Minibinder substitutions against a Fic family protein

The starting design was a 65-residue minibinder of three helices, modelled with its first two helices and their connecting loop against a Fic family protein from the Rhizobium/Agrobacterium group.

Target sequence, possibly one domain: MMADVYRSWYRPLRHEGLFHWHSMLMAGNRYIETVGAYRTHEDAMQIVSGRLDKPTIHFEAPPSRQVTDEMETFIAWFNQSGPNGQTSLQALTRAAVGHLYFESIHPFEDGNGRIGRALAEKSRRKT

Starting design: MTRAEIFVDAAAYLVRQPGIRAEIVLTMLNMYESLLENDPDTTDDELAAARERFDEARRAIRARQ

Co-folded model of the target and the binder:
């Protein structure tokens, strides 16, 4: 997956685009069950923050059953906040907000950090 | 503006957007605070000022509930 490769550059963000990125990123990964689709396991998913020498801070992501609906809302926001959208943001602000919003949903079993970073790069490029 | 102030302004904007839940925005503020705490370039003074702004922002968002 190369953030700067595609026609997706000019197109609105879609679920299918995220699935494609995840499939490319996770190609050959034998440690996760779901590749190219949002997580489906029922276990609580934690977003872990902190350093090894300090208390770890955990943020709980939405349950897997809510991921598709949360991602629908996120995608609509991402598209409307672009430079030609109705509620556009400065590119750097949009990148930071979009990255953390995506991470707060944590929609994939693994690879969320790298996909979140690719989204931040996409939001900074207008053309 | 400081990076914390910029993010607080963005959170205030975000919570007013259609369909975005306050709970998600509060989580985003908490995650950004954690990023500042773990950034080796963050000074103690910067962190204290940022926490004050984040506390204000979280209170304002919760008051809208």
């Amino acid at each position: 997956m190369m953030a700067d490769v595609y026609r997706s550059w000019y197109r609105p963000l879609r679920h299918e685009g995220l699935f494609h990125w995840h499939s490319m990123l996770m190609a050959g990964n034998r440690y996760i069950e779901t590749v190219g689709a949002y997580r489906t396991h029922e276990d609580a998913m934690q977003i872990v923050s902190g350093r090894l020498d300090k208390p770890t801070i955990h943020f709980e992501a939405p349950p897997s059953r809510q991921v598709t609906d949360e991602m629908e809302t996120f995608i609509a926001w991402f598209n409307q906040s672009g430079p030609n959208g109705q509620t556009s943001l400065q590119a750097l602000t949009r990148a930071a907000v979009g990255h953390l919003y995506f991470e707060s949903i944590h929609p994939f079993e693994d690879g969320n950090g790298r996909i979140g970073r690719a989204l931040a790069e996409k939001s900074r490029r207008k053309t | 503006m400081t990076r914390a102030e910029i993010f607080v302004d963005a959170a205030a904007y975000l919570v007013r957007q259609p369909g975005i839940r306050a709970e998600i925005v509060l989580t985003m503020l908490n995650m950004y605070e954690s990023l500042l705490e773990n950034d080796p370039d963050t000074t103690d003074d910067e962190l204290a000022a940022a926490r004050e702004r984040f506390d204000e922002a979280r209170r304002a968002i919760r008051a809208r509930q």

Binder Phe7, Leu14, Ile20, Ile24, Met28, Met31, Tyr32 and Leu35 covered a hydrophobic target surface around Trp77, Val97, Leu100 and Tyr101. At its edges, binder Tyr13 hydrogen-bonded to target Thr87, and binder Arg21 formed a salt bridge with target Glu70.

All structures and effects here are predictions, and real binding may differ. Each candidate carried substitutions in the binder and was compared with the parent sequence, the best design up to that point.

1. Ile24 to Val with Leu35 to Phe was computed to be unfavorable. The smaller valine still touched target Tyr101, but Phe35 lost the leucine's packing on target Leu100, perhaps because a rigid ring fitted there less easily. The parent sequence was kept.

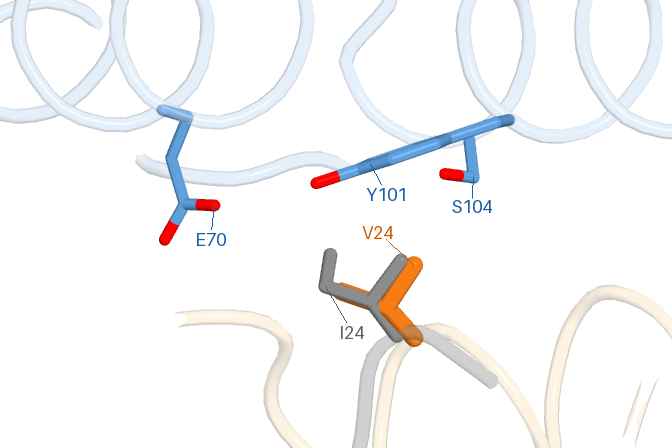
Ile24 to Val near target Glu70, Tyr101 and Ser104, with the old side chain gray, the new one orange and target residues blue. These views use one predicted model apiece and draw its polar contacts as dashes; the text follows the consensus of the predictions, so the two can differ.

2. Gln17 to Leu and Tyr32 to Lys were computed to be unfavorable together. Leu17 packed on target Trp77 and Tyr101, where glutamine had offered little, and Lys32 added a salt bridge to target Glu103. However, the binder shifted, and Leu14 and Ile20 left target Trp77. Neither substitution was retained.

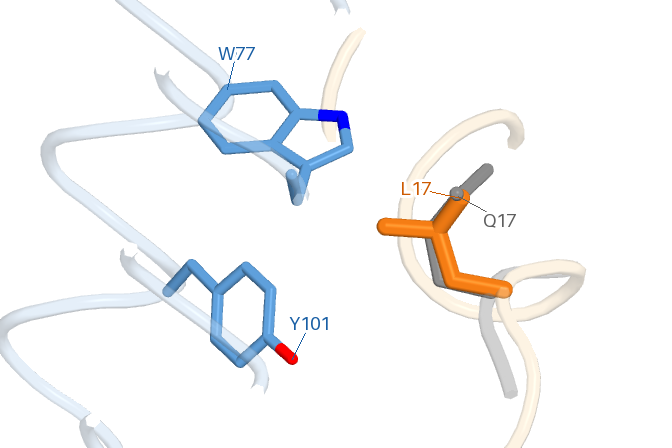
Gln17 to Leu beside target Trp77 and Tyr101, with the old binder laid onto the new pose.

3. For Leu14 to Phe with Ile20 to Lys, the computed effect was strongly unfavorable. Both original side chains had rested on target Trp77 and Tyr101, and the candidate had no reliable placement. Extra bulk and charge may have suited this hydrophobic patch poorly. The parent sequence stayed.

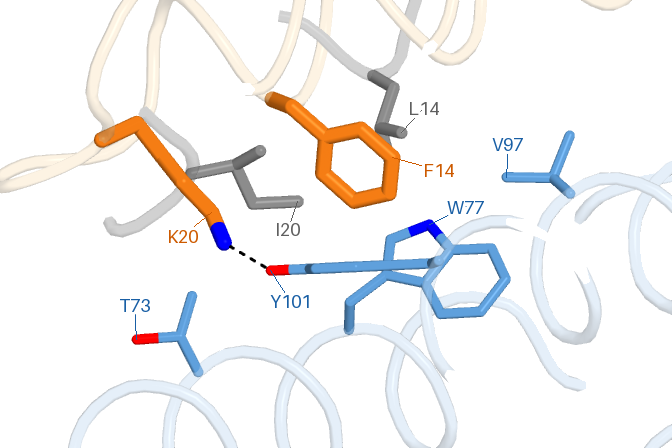
Leu14 to Phe and Ile20 to Lys near target Trp77, Val97 and Tyr101.

4. Tyr13 to His with Arg53 to Lys was computed to be strongly favorable. His13 gave up the tyrosine's contacts with target Thr87 and Leu89, and position 53 had no lasting contact before or after. Binder Ile20 moved from target Trp77 to Thr73, while Arg21 and Ile24 packed on target Glu70. These contacts did not clearly explain the gain. The candidate became the parent sequence.

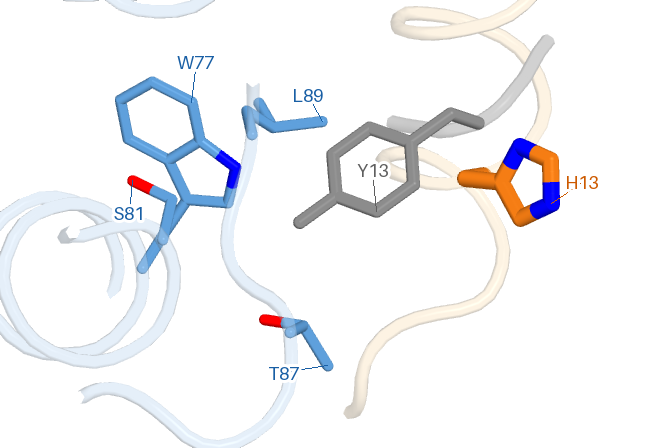
Tyr13 to His near target Trp77, Thr87 and Leu89.

5. Ile20 to Tyr plus Asn38 to Gln was computed to be strongly unfavorable. Ile20 had lain against target Thr73 and Tyr101, and Asn38 against target Arg51. With both enlarged, the model could not settle on an arrangement, and the pair was dropped.

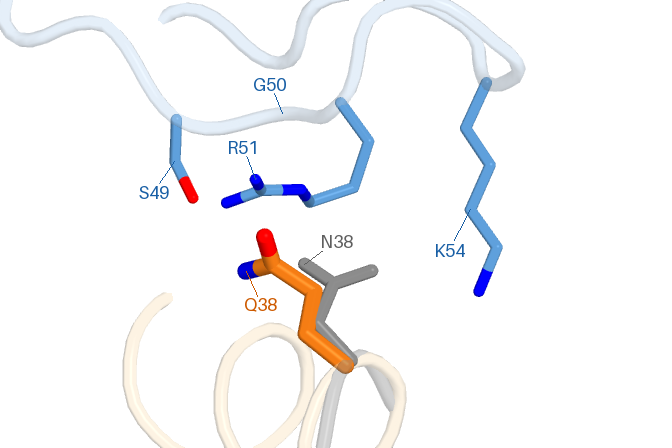
Asn38 to Gln near target Arg51 and Lys54, with the candidate laid onto the parent's pose.

6. Changing Ile20 to Phe and Leu35 to Met was computed to be strongly unfavorable. Phe20 still met target Thr73 and Tyr101, Met35 still met target Leu100, and binder Gln17 gained a hydrogen bond to target Gln80. The contacts left the decline unexplained, and the parent sequence stood.

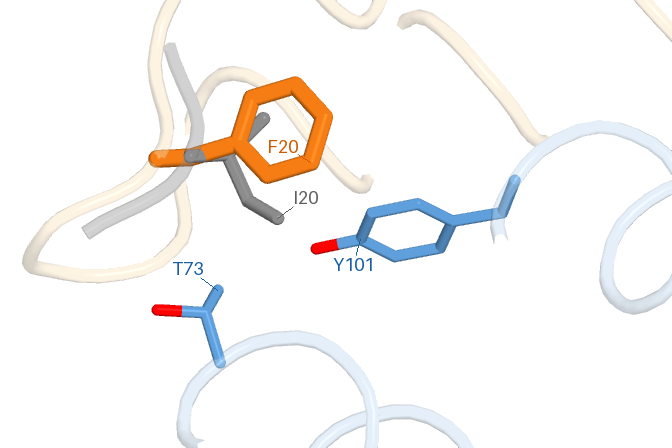
Ile20 to Phe against target Thr73 and Tyr101.

7. Leu14 to Gln with Arg21 to Ala had a strongly unfavorable computed effect. It put a polar amide where leucine had covered target Trp77 and Tyr101, and removed the charge that paired with target Glu70. No dependable pose emerged, and neither change was kept.

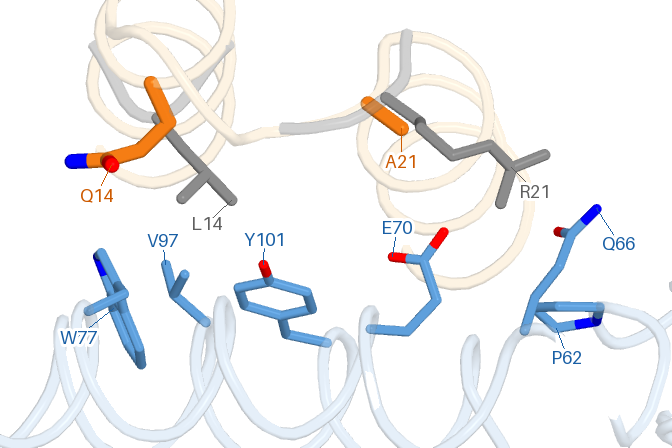
Leu14 to Gln and Arg21 to Ala near target Glu70, Trp77 and Tyr101, with the candidate laid onto the parent's pose.

8. The candidate with Ile20 to Gln and Met31 to Ile was computed to be strongly unfavorable. Gln20 kept target Tyr101 but lost Thr73. Ile31 kept target Leu100 but exchanged Phe59 and Ser104 for Ile57, and the binder shifted. A branched side chain may have lacked methionine's flexible reach. The parent sequence remained.

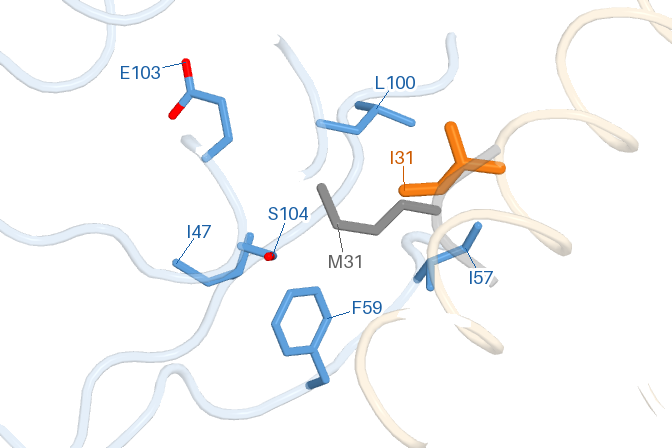
Met31 to Ile among target Ile57, Phe59, Leu100 and Ser104.

9. Phe7 to Tyr together with Tyr32 to Phe was computed to be favorable. Position 7 moved from target Val97 and Leu100 to Ala96, while Phe32 stayed on Leu100, a nonpolar partner suited to a ring without a hydroxyl. Binder Ile6 now packed on target Leu92 and binder Asp9 hydrogen-bonded to target Thr93, although Leu14 left target Trp77 and Tyr101. Both substitutions entered the parent sequence.

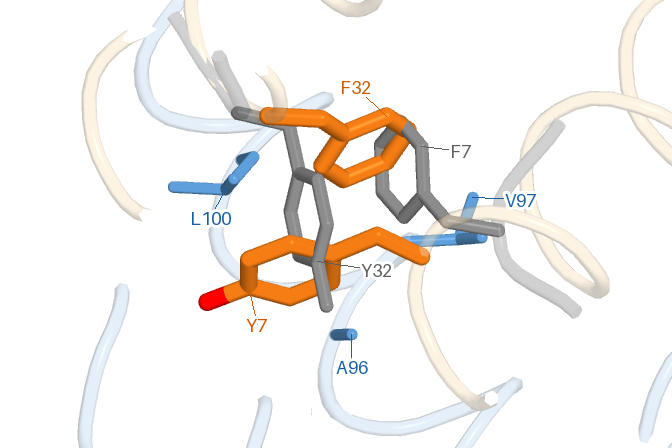
Phe7 to Tyr and Tyr32 to Phe near target Ala96, Val97 and Leu100.

10. Arg21 to Tyr with Ile24 to Val was computed to be strongly unfavorable. The pair removed the salt bridge to target Glu70 and shortened a side chain lying on target Pro62 and Tyr101. The binder's position became uncertain, and the candidate was discarded. As in candidate 1, valine may have filled the space less well.

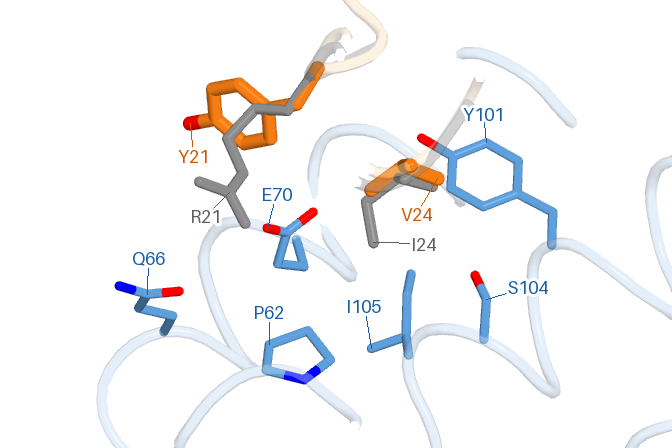
Ile24 to Val and Arg21 to Tyr near target Pro62, Glu70 and Tyr101.

11. Asn30 to Asp and Ser34 to His were computed to be neutral together. Asp30 gained packing on target Phe59, and His34 traded serine's hydrogen bond to the backbone of target Thr56 for one to target Ser49. Binder Leu35 lost target Ile57, so gains and losses may have balanced. The parent sequence was unchanged.

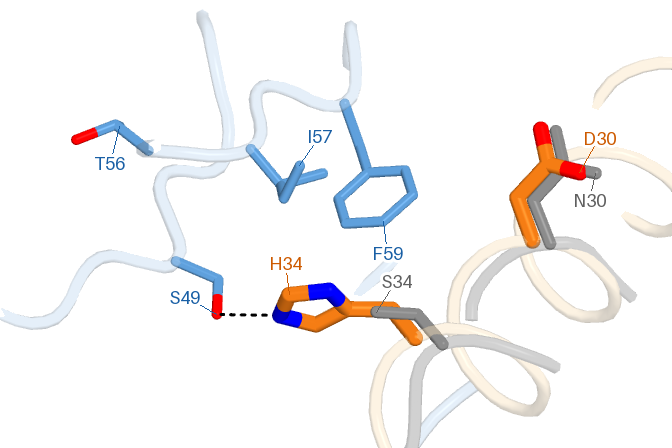
Ser34 to His and Asn30 to Asp near target Ser49, Thr56, Ile57 and Phe59.

12. Met1 to Phe with Arg21 to Ala made little computed difference. Phe1 packed on target Gln90, which methionine had only grazed, while Ala21 gave up the salt bridge to target Glu70. That bridge therefore seemed dispensable here, pointing toward Gln14 as the likelier problem in candidate 7. The pair was not adopted.

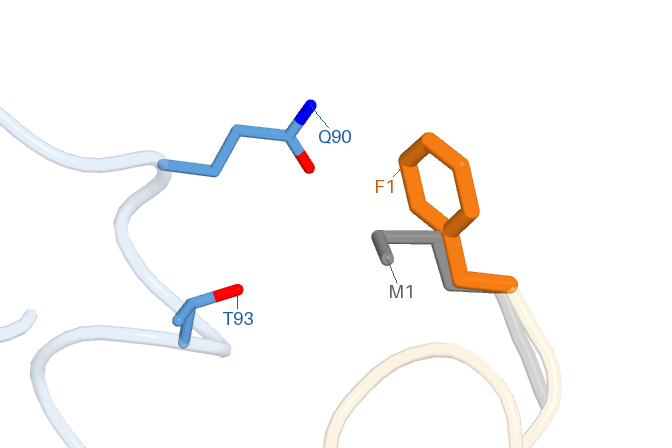
Met1 to Phe beside target Gln90 and Thr93.

13. The computed effect of Gly19 to Tyr with Arg21 to His was neutral. Tyr19 reached target Thr73 and Trp77 and hydrogen-bonded to target Gln80, none of which glycine had engaged firmly. His21 replaced the salt bridge to target Glu70 with a hydrogen bond. The added contacts brought no net advantage, so the parent sequence stayed.

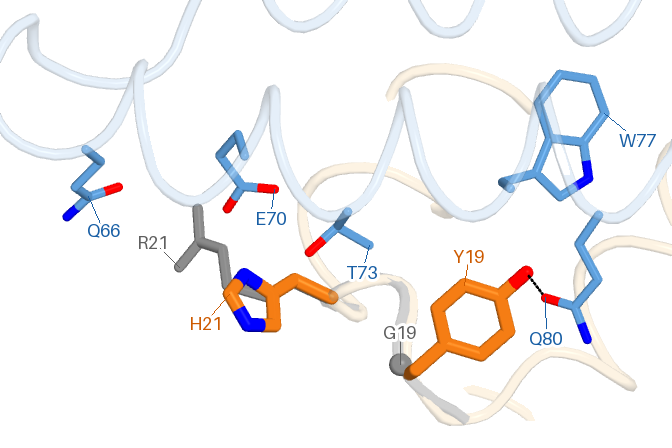
Gly19 to Tyr and Arg21 to His near target Glu70, Thr73, Trp77 and Gln80.

14. Asp9 to Leu with Gln17 to Asp was computed to be strongly unfavorable. Leucine could not replace the aspartate's hydrogen bond to target Thr93, a plausible cost. Position 17 only brushed target Trp77 in either form, though its new charge may also have mattered. The candidate was set aside.

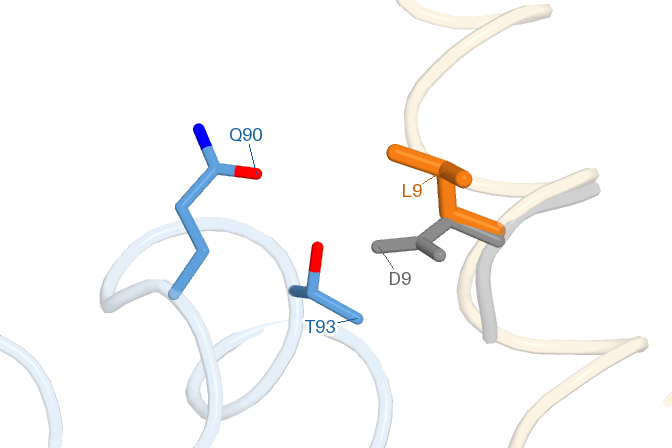
Asp9 to Leu beside target Gln90 and Thr93.

15. Leu14 to Phe, with Phe32 back to Tyr, was computed to be unfavorable. Phe14 packed on target Trp77, Val97 and Tyr101, where leucine had made little contact, and Tyr32 added target Val97 to Leu100. Yet binder Tyr7 left target Ala96 and binder Asp9 lost target Thr93, suggesting that the added bulk disturbed the first helix. The parent sequence was retained.

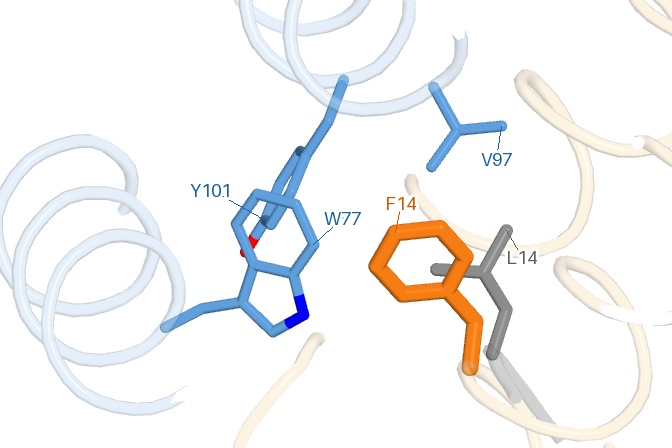
Leu14 to Phe against target Trp77, Val97 and Tyr101.

16. Combining Asp9 to Leu with Ile20 to Glu was computed to be strongly unfavorable. It removed the hydrogen-bonding partner of target Thr93 and put a charge where isoleucine had packed on target Tyr101. No convincing complex was predicted, and the pair was dropped.

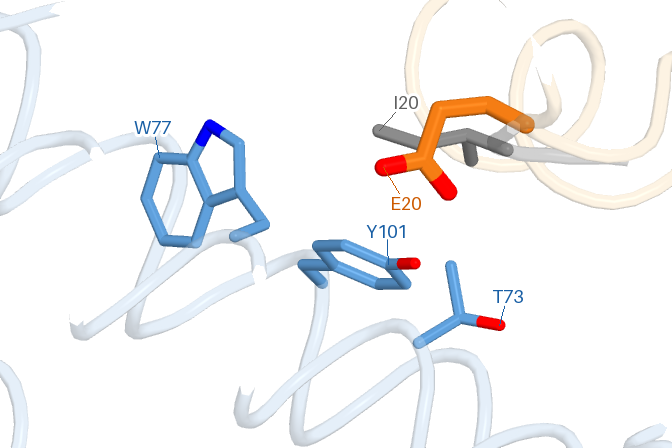
Ile20 to Glu near target Thr73, Trp77 and Tyr101, with the candidate laid onto the parent's pose.

17. Tyr7 to Ile and Met31 to Phe were computed to be strongly unfavorable as a pair. Ile7 lost target Ala96. Met31 had spanned target Ile57, Phe59, Leu100, Glu103 and Ser104, whereas Phe31 met only Leu52 and Leu100. The pose shifted, as in candidate 8, again suggesting a preference for a flexible chain. Neither change was kept.

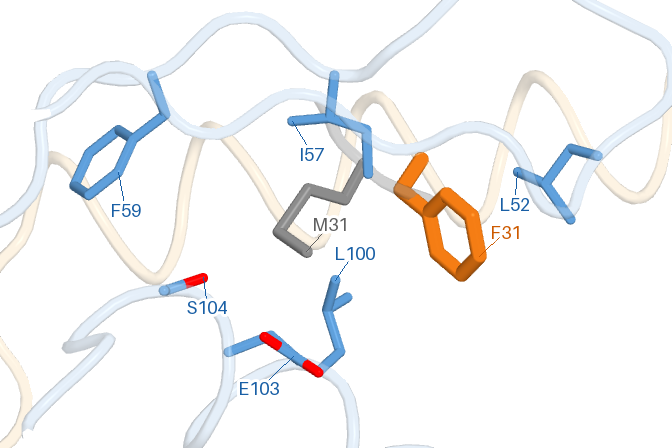
Met31 to Phe among target Leu52, Phe59, Leu100 and Ser104.

18. Ile6 to Phe with Leu35 to Ile was computed to be strongly unfavorable. The binder took a different pose: position 6 moved from target Leu92 to the area around Phe59 and Ile105, and position 35 from target Ile57 and Leu100 to Thr73 and Tyr101. The new shapes may have fitted the original site poorly. The parent sequence stood.

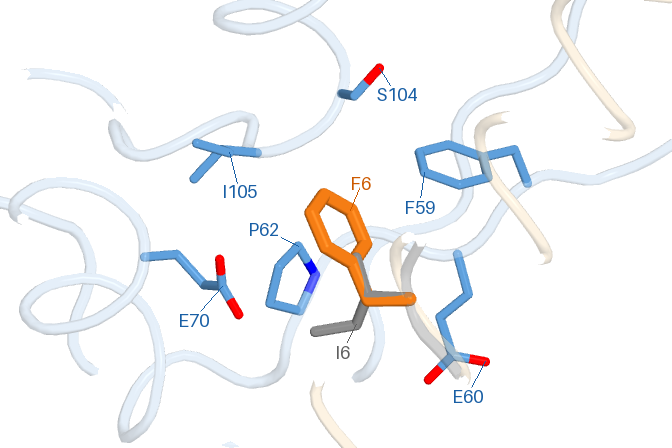
Ile6 to Phe near target Phe59, Pro62 and Ile105, with the old binder laid onto the new pose.

The best design overall was candidate 9, carrying Phe7 to Tyr, Tyr13 to His, Tyr32 to Phe and Arg53 to Lys. It was computed to be far more favorable than the start, with a confidently predicted interface in which binder His13 hydrogen-bonded to target Trp77 and packed on target Leu89.

Final design: MTRAEIYVDAAAHLVRQPGIRAEIVLTMLNMFESLLENDPDTTDDELAAAREKFDEARRAIRARQ

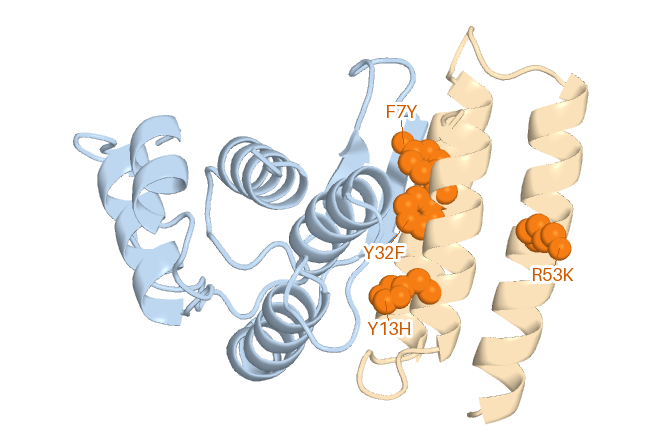
The final complex, with the target pale blue, the binder pale orange and side chains differing from the start as orange spheres.

Because substitutions came in pairs, preferences at single positions remained inferences. The predictions favored a hydrophobic core of binder Ile20, Ile24 and Met28 on target Tyr101, Phe32 and Leu35 on target Leu100, and flexible Met31 reaching from target Leu100 to Ile57 and Phe59. Along the first helix they favored Ile6 on target Leu92, Tyr7 on target Ala96, His13 by target Trp77, and a hydrogen-bonding Asp9 at target Thr93.

Binder position 21 tolerated alanine or histidine, and extra contacts from positions 1, 19, 30 and 34 gave no net gain. The predictions argued against aromatic, polar or charged replacements for Ile20, against shortening Ile24 or making position 9 hydrophobic, and against replacing Leu14, Met31 or Leu35, even with other hydrophobic side chains.